# Interface edits in a minibinder for an N-acetylmuramoyl-L-alanine amidase

The target is an N-acetylmuramoyl-L-alanine amidase from Burkholderiales.

Target sequence: MFQSYGRANANGAHFLVAKGGVIYQTASVFRTTRHVGKIKARCLAEHRCTPAEMAQYGKFSPDTTNRLEMSKSVPQRYPSNFDSIGVELVGRCRLPAHIKMPVNLTDIQKNVFMEKFGVYDAVTSAQQSSLQFLLRGLLDTLRIPLKEVHRHPEVSYKQKTEASTAAW

Starting binder: MYSIIISLPEKVIELAKKRRKEVGISDDDDDSPEPLAILKLDGSVEILSKNPNDFSSKAKTFPQAFVALITGDPKKLKLD

This is the structural model for those sequences.
Amino acid sequence: MFQSYGRANANGAHFLVAKGGVIYQTASVFRTTRHVGKIKARCLAEHRCTPAEMAQYGKFSPDTTNRLEMSKSVPQRYPSNFDSIGVELVGRCRLPAHIKMPVNLTDIQKNVFMEKFGVYDAVTSAQQSSLQFLLRGLLDTLRIPLKEVHRHPEVSYKQKTEASTAAW
Amino acid sequence: MYSIIISLPEKVIELAKKRRKEVGISDDDDDSPEPLAILKLDGSVEILSKNPNDFSSKAKTFPQAFVALITGDPKKLKLD
């Protein structure tokens, strides 16, 4: 018997780790799920851009940066949806107790407020154990180097506390 | 939701594309019904999906389930 753990979209990842540590496979690995979004410039993050790359990346929008990065291959860029596995851990982004959401914000403004002030809940110890077990299995079976396991905010434009308490 | 992103090796991507063509699934198709399986910490797999394209009944362990989901056969993975 499977359990629902608050996911709105079942095709958002390949694996889901519930708060109690149960590991669900939610998509076949040969399928693409929508787990990444627009990717950041990896050479900028790793301080390895050539002068030509530096000239291109300046103050580009996320859309333009993503398009330029998609002309490259992993590991010169971060992975996108089609060349990666997504693992989701159940958890919420919450405002600290002393911060109150202003009234009358649009949905877009609420999202911006949460991006700025929200803090993701810590992963549970059960989730941490299951994540390490799952990653060991995946990396060994698929011969993936540890440096190619990324927290979502490293790869894409996500809230910086997402997955920050997860370790491997 | 917290996301961890794991790069796939190029050979695995090639095998996945081949499998999608064999099954007739495009890159833009929806995934199989959720959840497909439960992965146990003893290394065993409890298969939940009834769709034969999602799983081989031959897959009994965690590595075999991954390989079967990529290739259609738990013994077919060749990464060399």

All structures, and every effect of an edit on binding, are computed rather than measured.

## 1. Positions 38 and 79

Changing binder isoleucine 38 to methionine and leucine 79 to aspartate gives a predicted loss. Met38, on the second strand, adds target Val22, but loop residue 79 leaves target Leu142 and Arg143. Losing that nonpolar contact may be the cost. The starting design remains the parent.

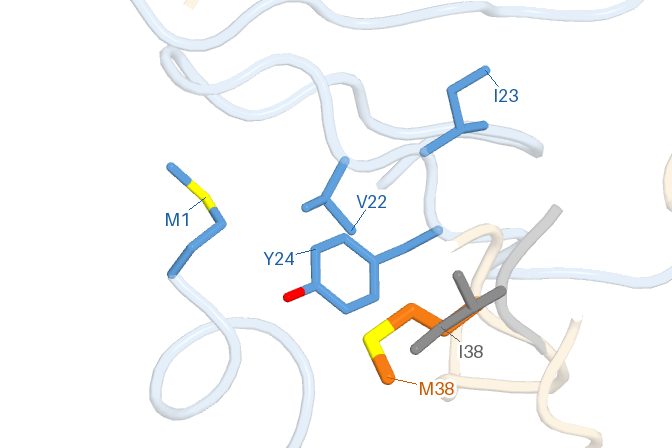
Isoleucine 38 to methionine near target Val22 and Tyr24, with the old side chain gray, the new orange and target residues blue. Throughout, dashed lines are the polar contacts of just the one model drawn; a bond that most other predictions lack is treated as absent in the text.

## 2. Positions 2 and 66

Predicted affinity rises with tyrosine 2 to glutamine and phenylalanine 66 to leucine. On the first strand, Gln2 gives up some packing but adds a hydrogen bond to the target's Ala163 backbone. In the second helix, Leu66 exchanges target Phe15 for Val29 and Leu142. Either edit could be responsible, and this mutant becomes the parent.

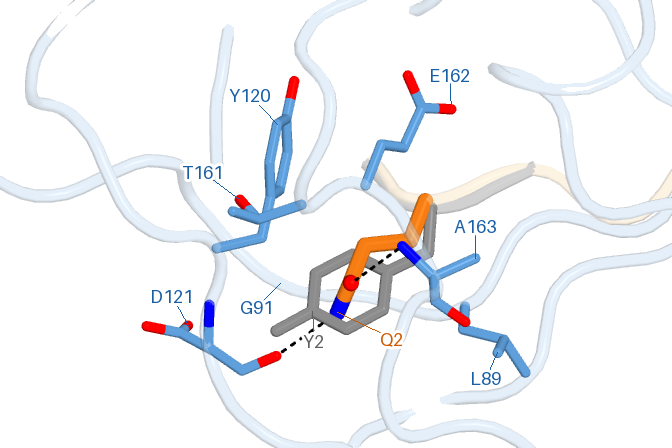
Tyrosine 2 to glutamine near target Tyr120, Asp121 and Ala163.

## 3. Positions 2, 19 and 34

Glutamine 2 to arginine, arginine 19 to glutamine and glutamate 34 to asparagine make a poorer predicted binder. Arg2 reaches target Gln127 but drops the Ala163 hydrogen bond, while Gln19, in the first helix, loses target Phe30. Both losses may matter more than loop residue 34, which only grazes the target in either form.

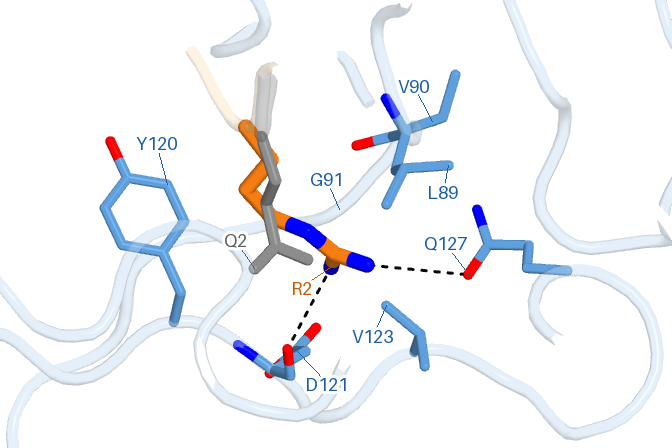
Glutamine 2 to arginine near target Leu89, Asp121 and Gln127.

## 4. Position 6

Isoleucine 6 to methionine leaves predicted affinity about level. Met6 keeps the first strand's backbone bond to target Ile85 and the same nonpolar neighbors, adding Leu138. This pocket apparently accepts a flexible hydrophobic chain without rewarding it, and the parent stays.

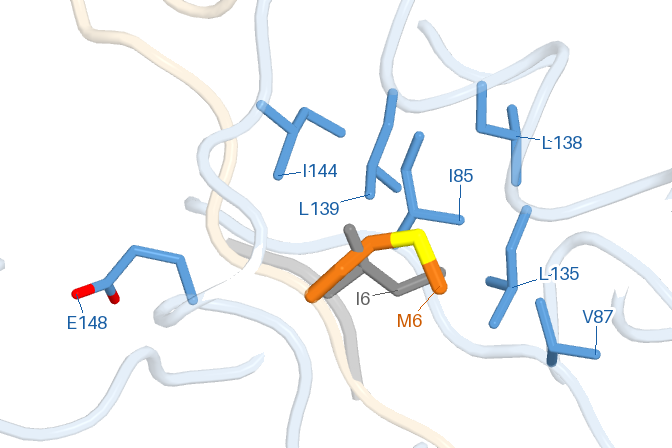
Isoleucine 6 to methionine near target Ile85, Leu135 and Leu138.

## 5. Position 69

Leucine 69 to glutamine produces a large predicted gain. The leucine, in the second helix, rests against target Ser28, Val29 and Phe30. Glutamine gives up Phe30 but hydrogen-bonds to target Gln25, Ser28 and the Val29 backbone, suggesting that its amide satisfies polar groups that leucine can only cover. This mutant is the new parent.

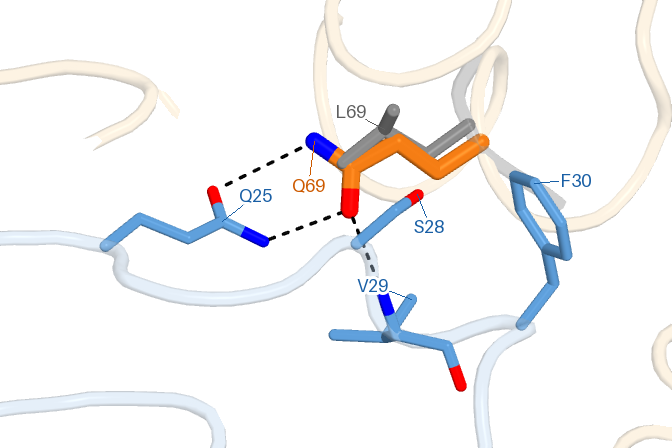
Leucine 69 to glutamine near target Gln25, Ser28 and Val29.

## 6. Positions 7 and 70

With serine 7 to glutamine and isoleucine 70 to leucine, the mutant is comparable by the score. Gln7 trades a side-chain hydrogen bond with target Glu148 for one with Arg42, perhaps an even exchange. Leu70, in the second helix, touches target Phe30 as well as Val29. Neither edit is kept.

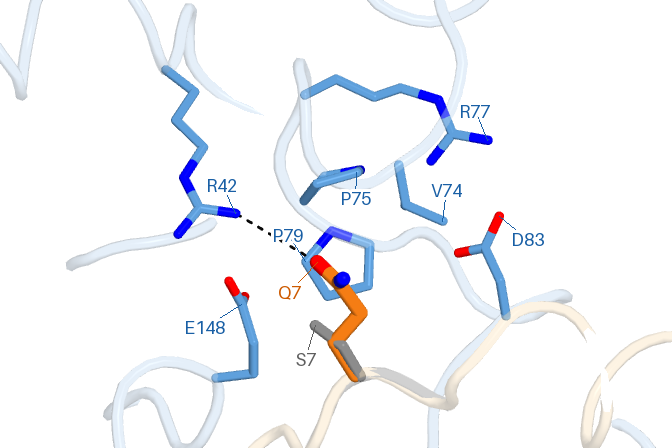
Serine 7 to glutamine near target Arg42, Pro79 and Glu148.

## 7. Positions 3, 19 and 36

Predicted affinity falls sharply with serine 3 to glutamate, arginine 19 to tyrosine and leucine 36 to glutamine. Glu3 sits close to target Glu88, where the like charges probably repel. Gln36 loses much of the leucine's packing, including target Ala27 and Ser28, whereas Tyr19 still meets target Phe30. The individual costs cannot be separated.

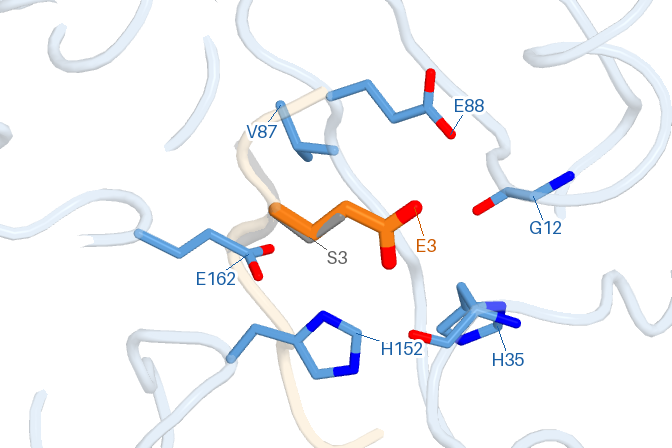
Serine 3 to glutamate near target His35, Glu88 and His152.

## 8. Positions 25, 39 and 40

Isoleucine 25 to leucine, leucine 39 to isoleucine and lysine 40 to tyrosine bring no clear predicted change. Loop residue Leu25 adds target Phe30, while Ile39 loses target Phe15 but keeps the second strand paired with target Ile23. Binder position 40 remains peripheral. The parent is retained.

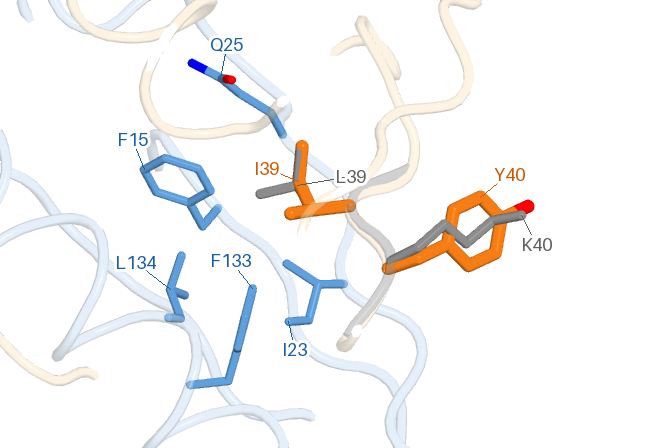
Leucine 39 to isoleucine and lysine 40 to tyrosine near target Phe15, Ile23 and Phe133.

## 9. Positions 1, 19 and 62

The mutant carrying methionine 1 to leucine, arginine 19 to isoleucine and phenylalanine 62 to tyrosine is expected to be a much weaker binder. Leu1 loses target Tyr5, Ile19 keeps target Phe30, and Tyr62 swaps target Phe15 for Phe133 while hydrogen-bonding to the Leu134 backbone. A hydroxyl may suit that nonpolar patch poorly, but these modest shifts do not explain the size of the loss.

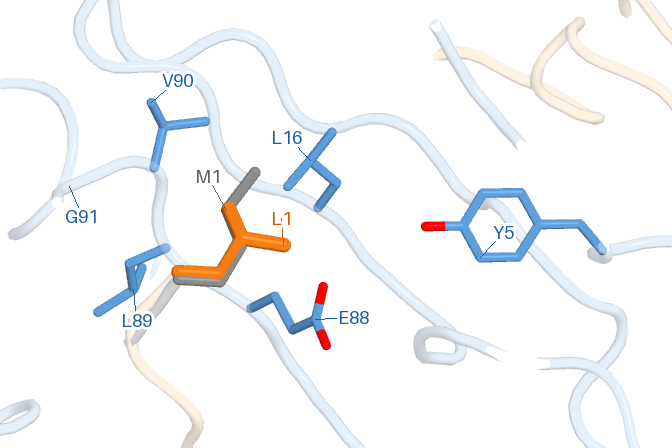
Methionine 1 to leucine near target Tyr5, Leu16 and Val90.

## 10. Positions 6 and 39

Isoleucine 6 to arginine with leucine 39 to phenylalanine gives a large predicted loss. Arg6 keeps its backbone bond, but its side chain leaves target Ile85 and Leu135 and meets Leu139. Phe39 retains the leucine's partners and adds target Gln25. A charge among hydrophobic residues is the likelier cause, though it is not tested alone.

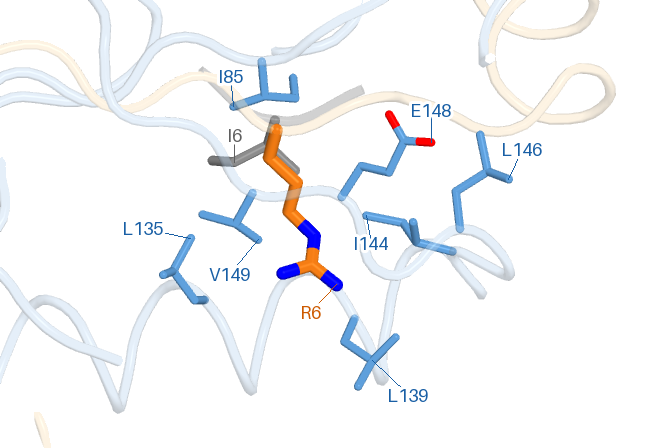
Isoleucine 6 to arginine near target Leu139, Ile144 and Val149.

## 11. Positions 6, 23 and 39

After isoleucine 6 to valine, valine 23 to leucine and leucine 39 to isoleucine, predicted affinity holds roughly steady. The shorter Val6 still touches target Ile144 and Val149, so staying nonpolar may matter more than filling the pocket. Leu23 keeps target Phe30, and Ile39 again loses target Phe15. The parent stands.

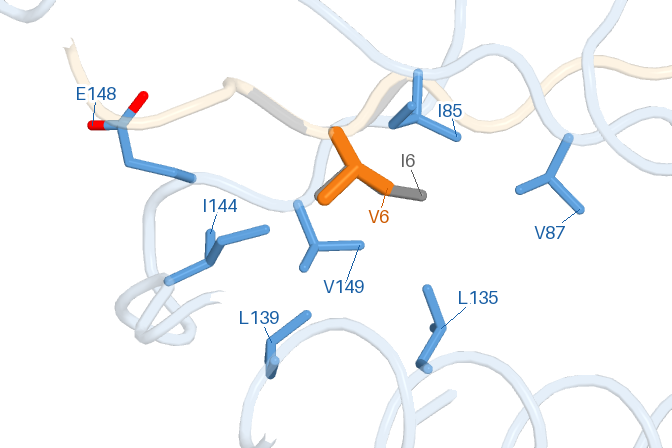
Isoleucine 6 to valine near target Ile85, Ile144 and Val149.

## 12. Position 8

Leucine 8 to proline is about neutral by the score. Lacking an amide hydrogen, proline loses this loop's backbone bond to target Asp83 and lies against Ser84 and Ile144. New contacts elsewhere, including a bond from binder Arg20 to the target's Phe82 backbone, may compensate. The edit is not kept.

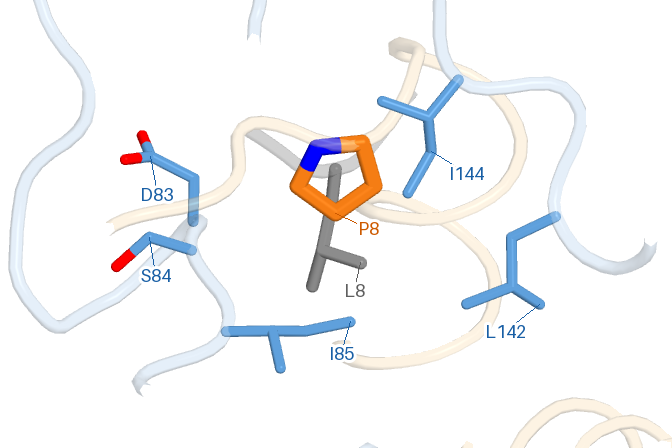
Leucine 8 to proline near target Asp83, Ser84 and Ile144.

## 13. Positions 25, 31 and 39

Isoleucine 25 to tyrosine, aspartate 31 to valine and leucine 39 to isoleucine yield a better predicted binder. Tyr25 spans target Phe30 and Arg31. Where Asp31 is peripheral, Val31 meets target Arg31 and pairs with the Thr32 backbone, and binder Asp29 gains a salt bridge to target Arg31. Ile39 trades target Phe15 for Gln25, but its presence in two neutral mutants points tentatively to the loop edits. All three pass into the new parent.

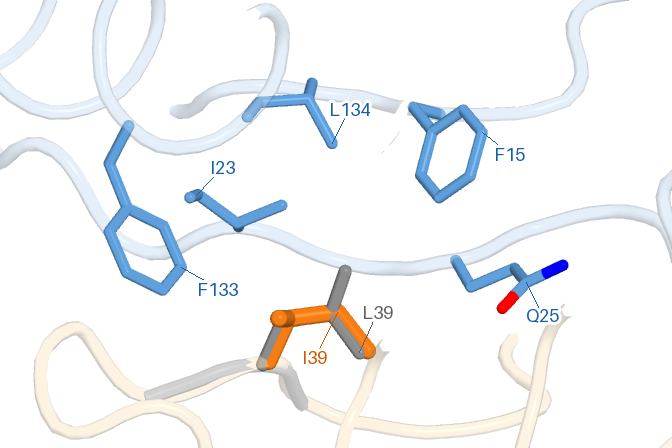
Leucine 39 to isoleucine near target Phe15, Ile23 and Gln25.

## 14. Positions 4, 16 and 53

Combining isoleucine 4 to leucine, alanine 16 to leucine and asparagine 53 to tyrosine gives a mutant inferior by the score. Leu4 and Leu16 keep their predecessors' partners, and Tyr53 makes no lasting contact. These contacts offer little explanation, although elsewhere binder Asp29 loses its bond to target Thr32.

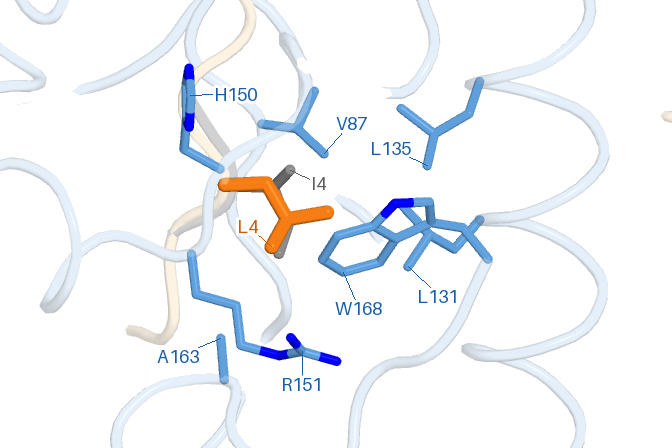
Isoleucine 4 to leucine near target Leu131, Arg151 and Trp168.

## 15. Position 62

Phenylalanine 62 to lysine causes a steep fall in predicted affinity. The ring extends from the second helix to target Phe15, Leu134, Gly137 and Leu138, and lysine holds none of them. This lone edit suggests that the patch needs a hydrophobic anchor, which a charged chain cannot supply.

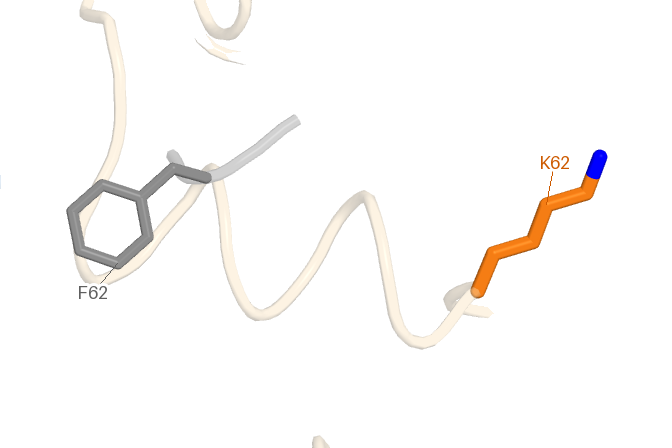
Phenylalanine 62 to lysine, with the old binder superimposed on the new pose.

## 16. Positions 3 and 7

Serine 3 to glutamine and serine 7 to methionine leave predicted binding essentially unchanged. Gln3 hydrogen-bonds to the target's Gly12 backbone instead of Glu88. Met7 gives up the side-chain bond to target Glu148 and reaches Val74 and Pro75. Backbone pairing persists at both positions, which may explain the tolerance. The parent stays.

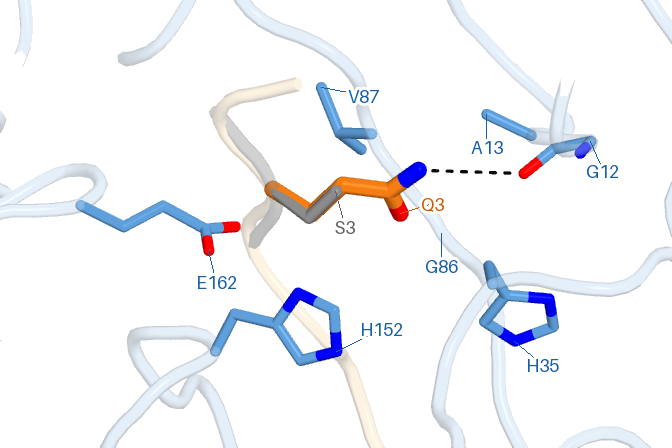
Serine 3 to glutamine near target Gly12, His35 and His152.

## The final design and what the target favors

Mutant 13 is the best design overall and is expected to be a far stronger binder than the start. It carries Gln2, Tyr25, Val31, Ile39, Leu66 and Gln69.

Final binder: MQSIIISLPEKVIELAKKRRKEVGYSDDDDVSPEPLAIIKLDGSVEILSKNPNDFSSKAKTFPQALVAQITGDPKKLKLD

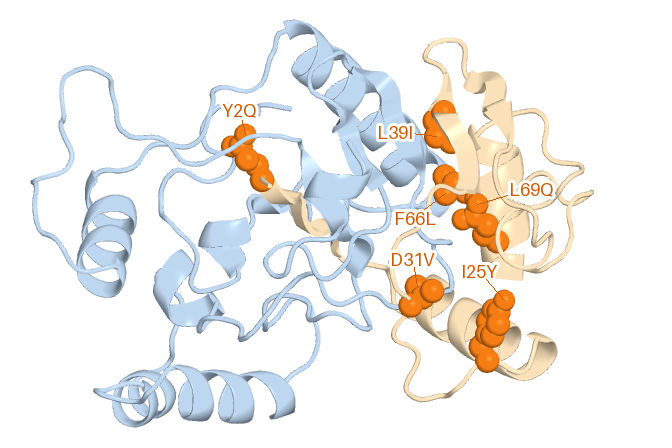
The final complex, with the target pale blue, the binder pale orange and side chains that differ from the start as orange spheres.

The predictions favor two binder strands, around positions 2–7 and 36–39, that pair with the target backbone. Position 6 suits a nonpolar chain, with some latitude in size, and position 62 suits phenylalanine. Glutamine at 69, bonding to the polar groups around target Ser28, is the clearest single benefit. Gln2 with Leu66, and Tyr25 with Val31 beside target Arg31, are supported only within combined edits. Positions 3 and 7 accept the larger uncharged chains tried.

The predictions disfavor lysine at 62 and, less certainly because other edits accompany them, arginine at 6, glutamate at 3 and aspartate at 79. Every mutant replacing binder Arg19 also shows a predicted loss, though none isolates it. Overall, they favor hydrogen-bonding partners for the target's polar edges, with charge kept away from its hydrophobic patches and from like charges.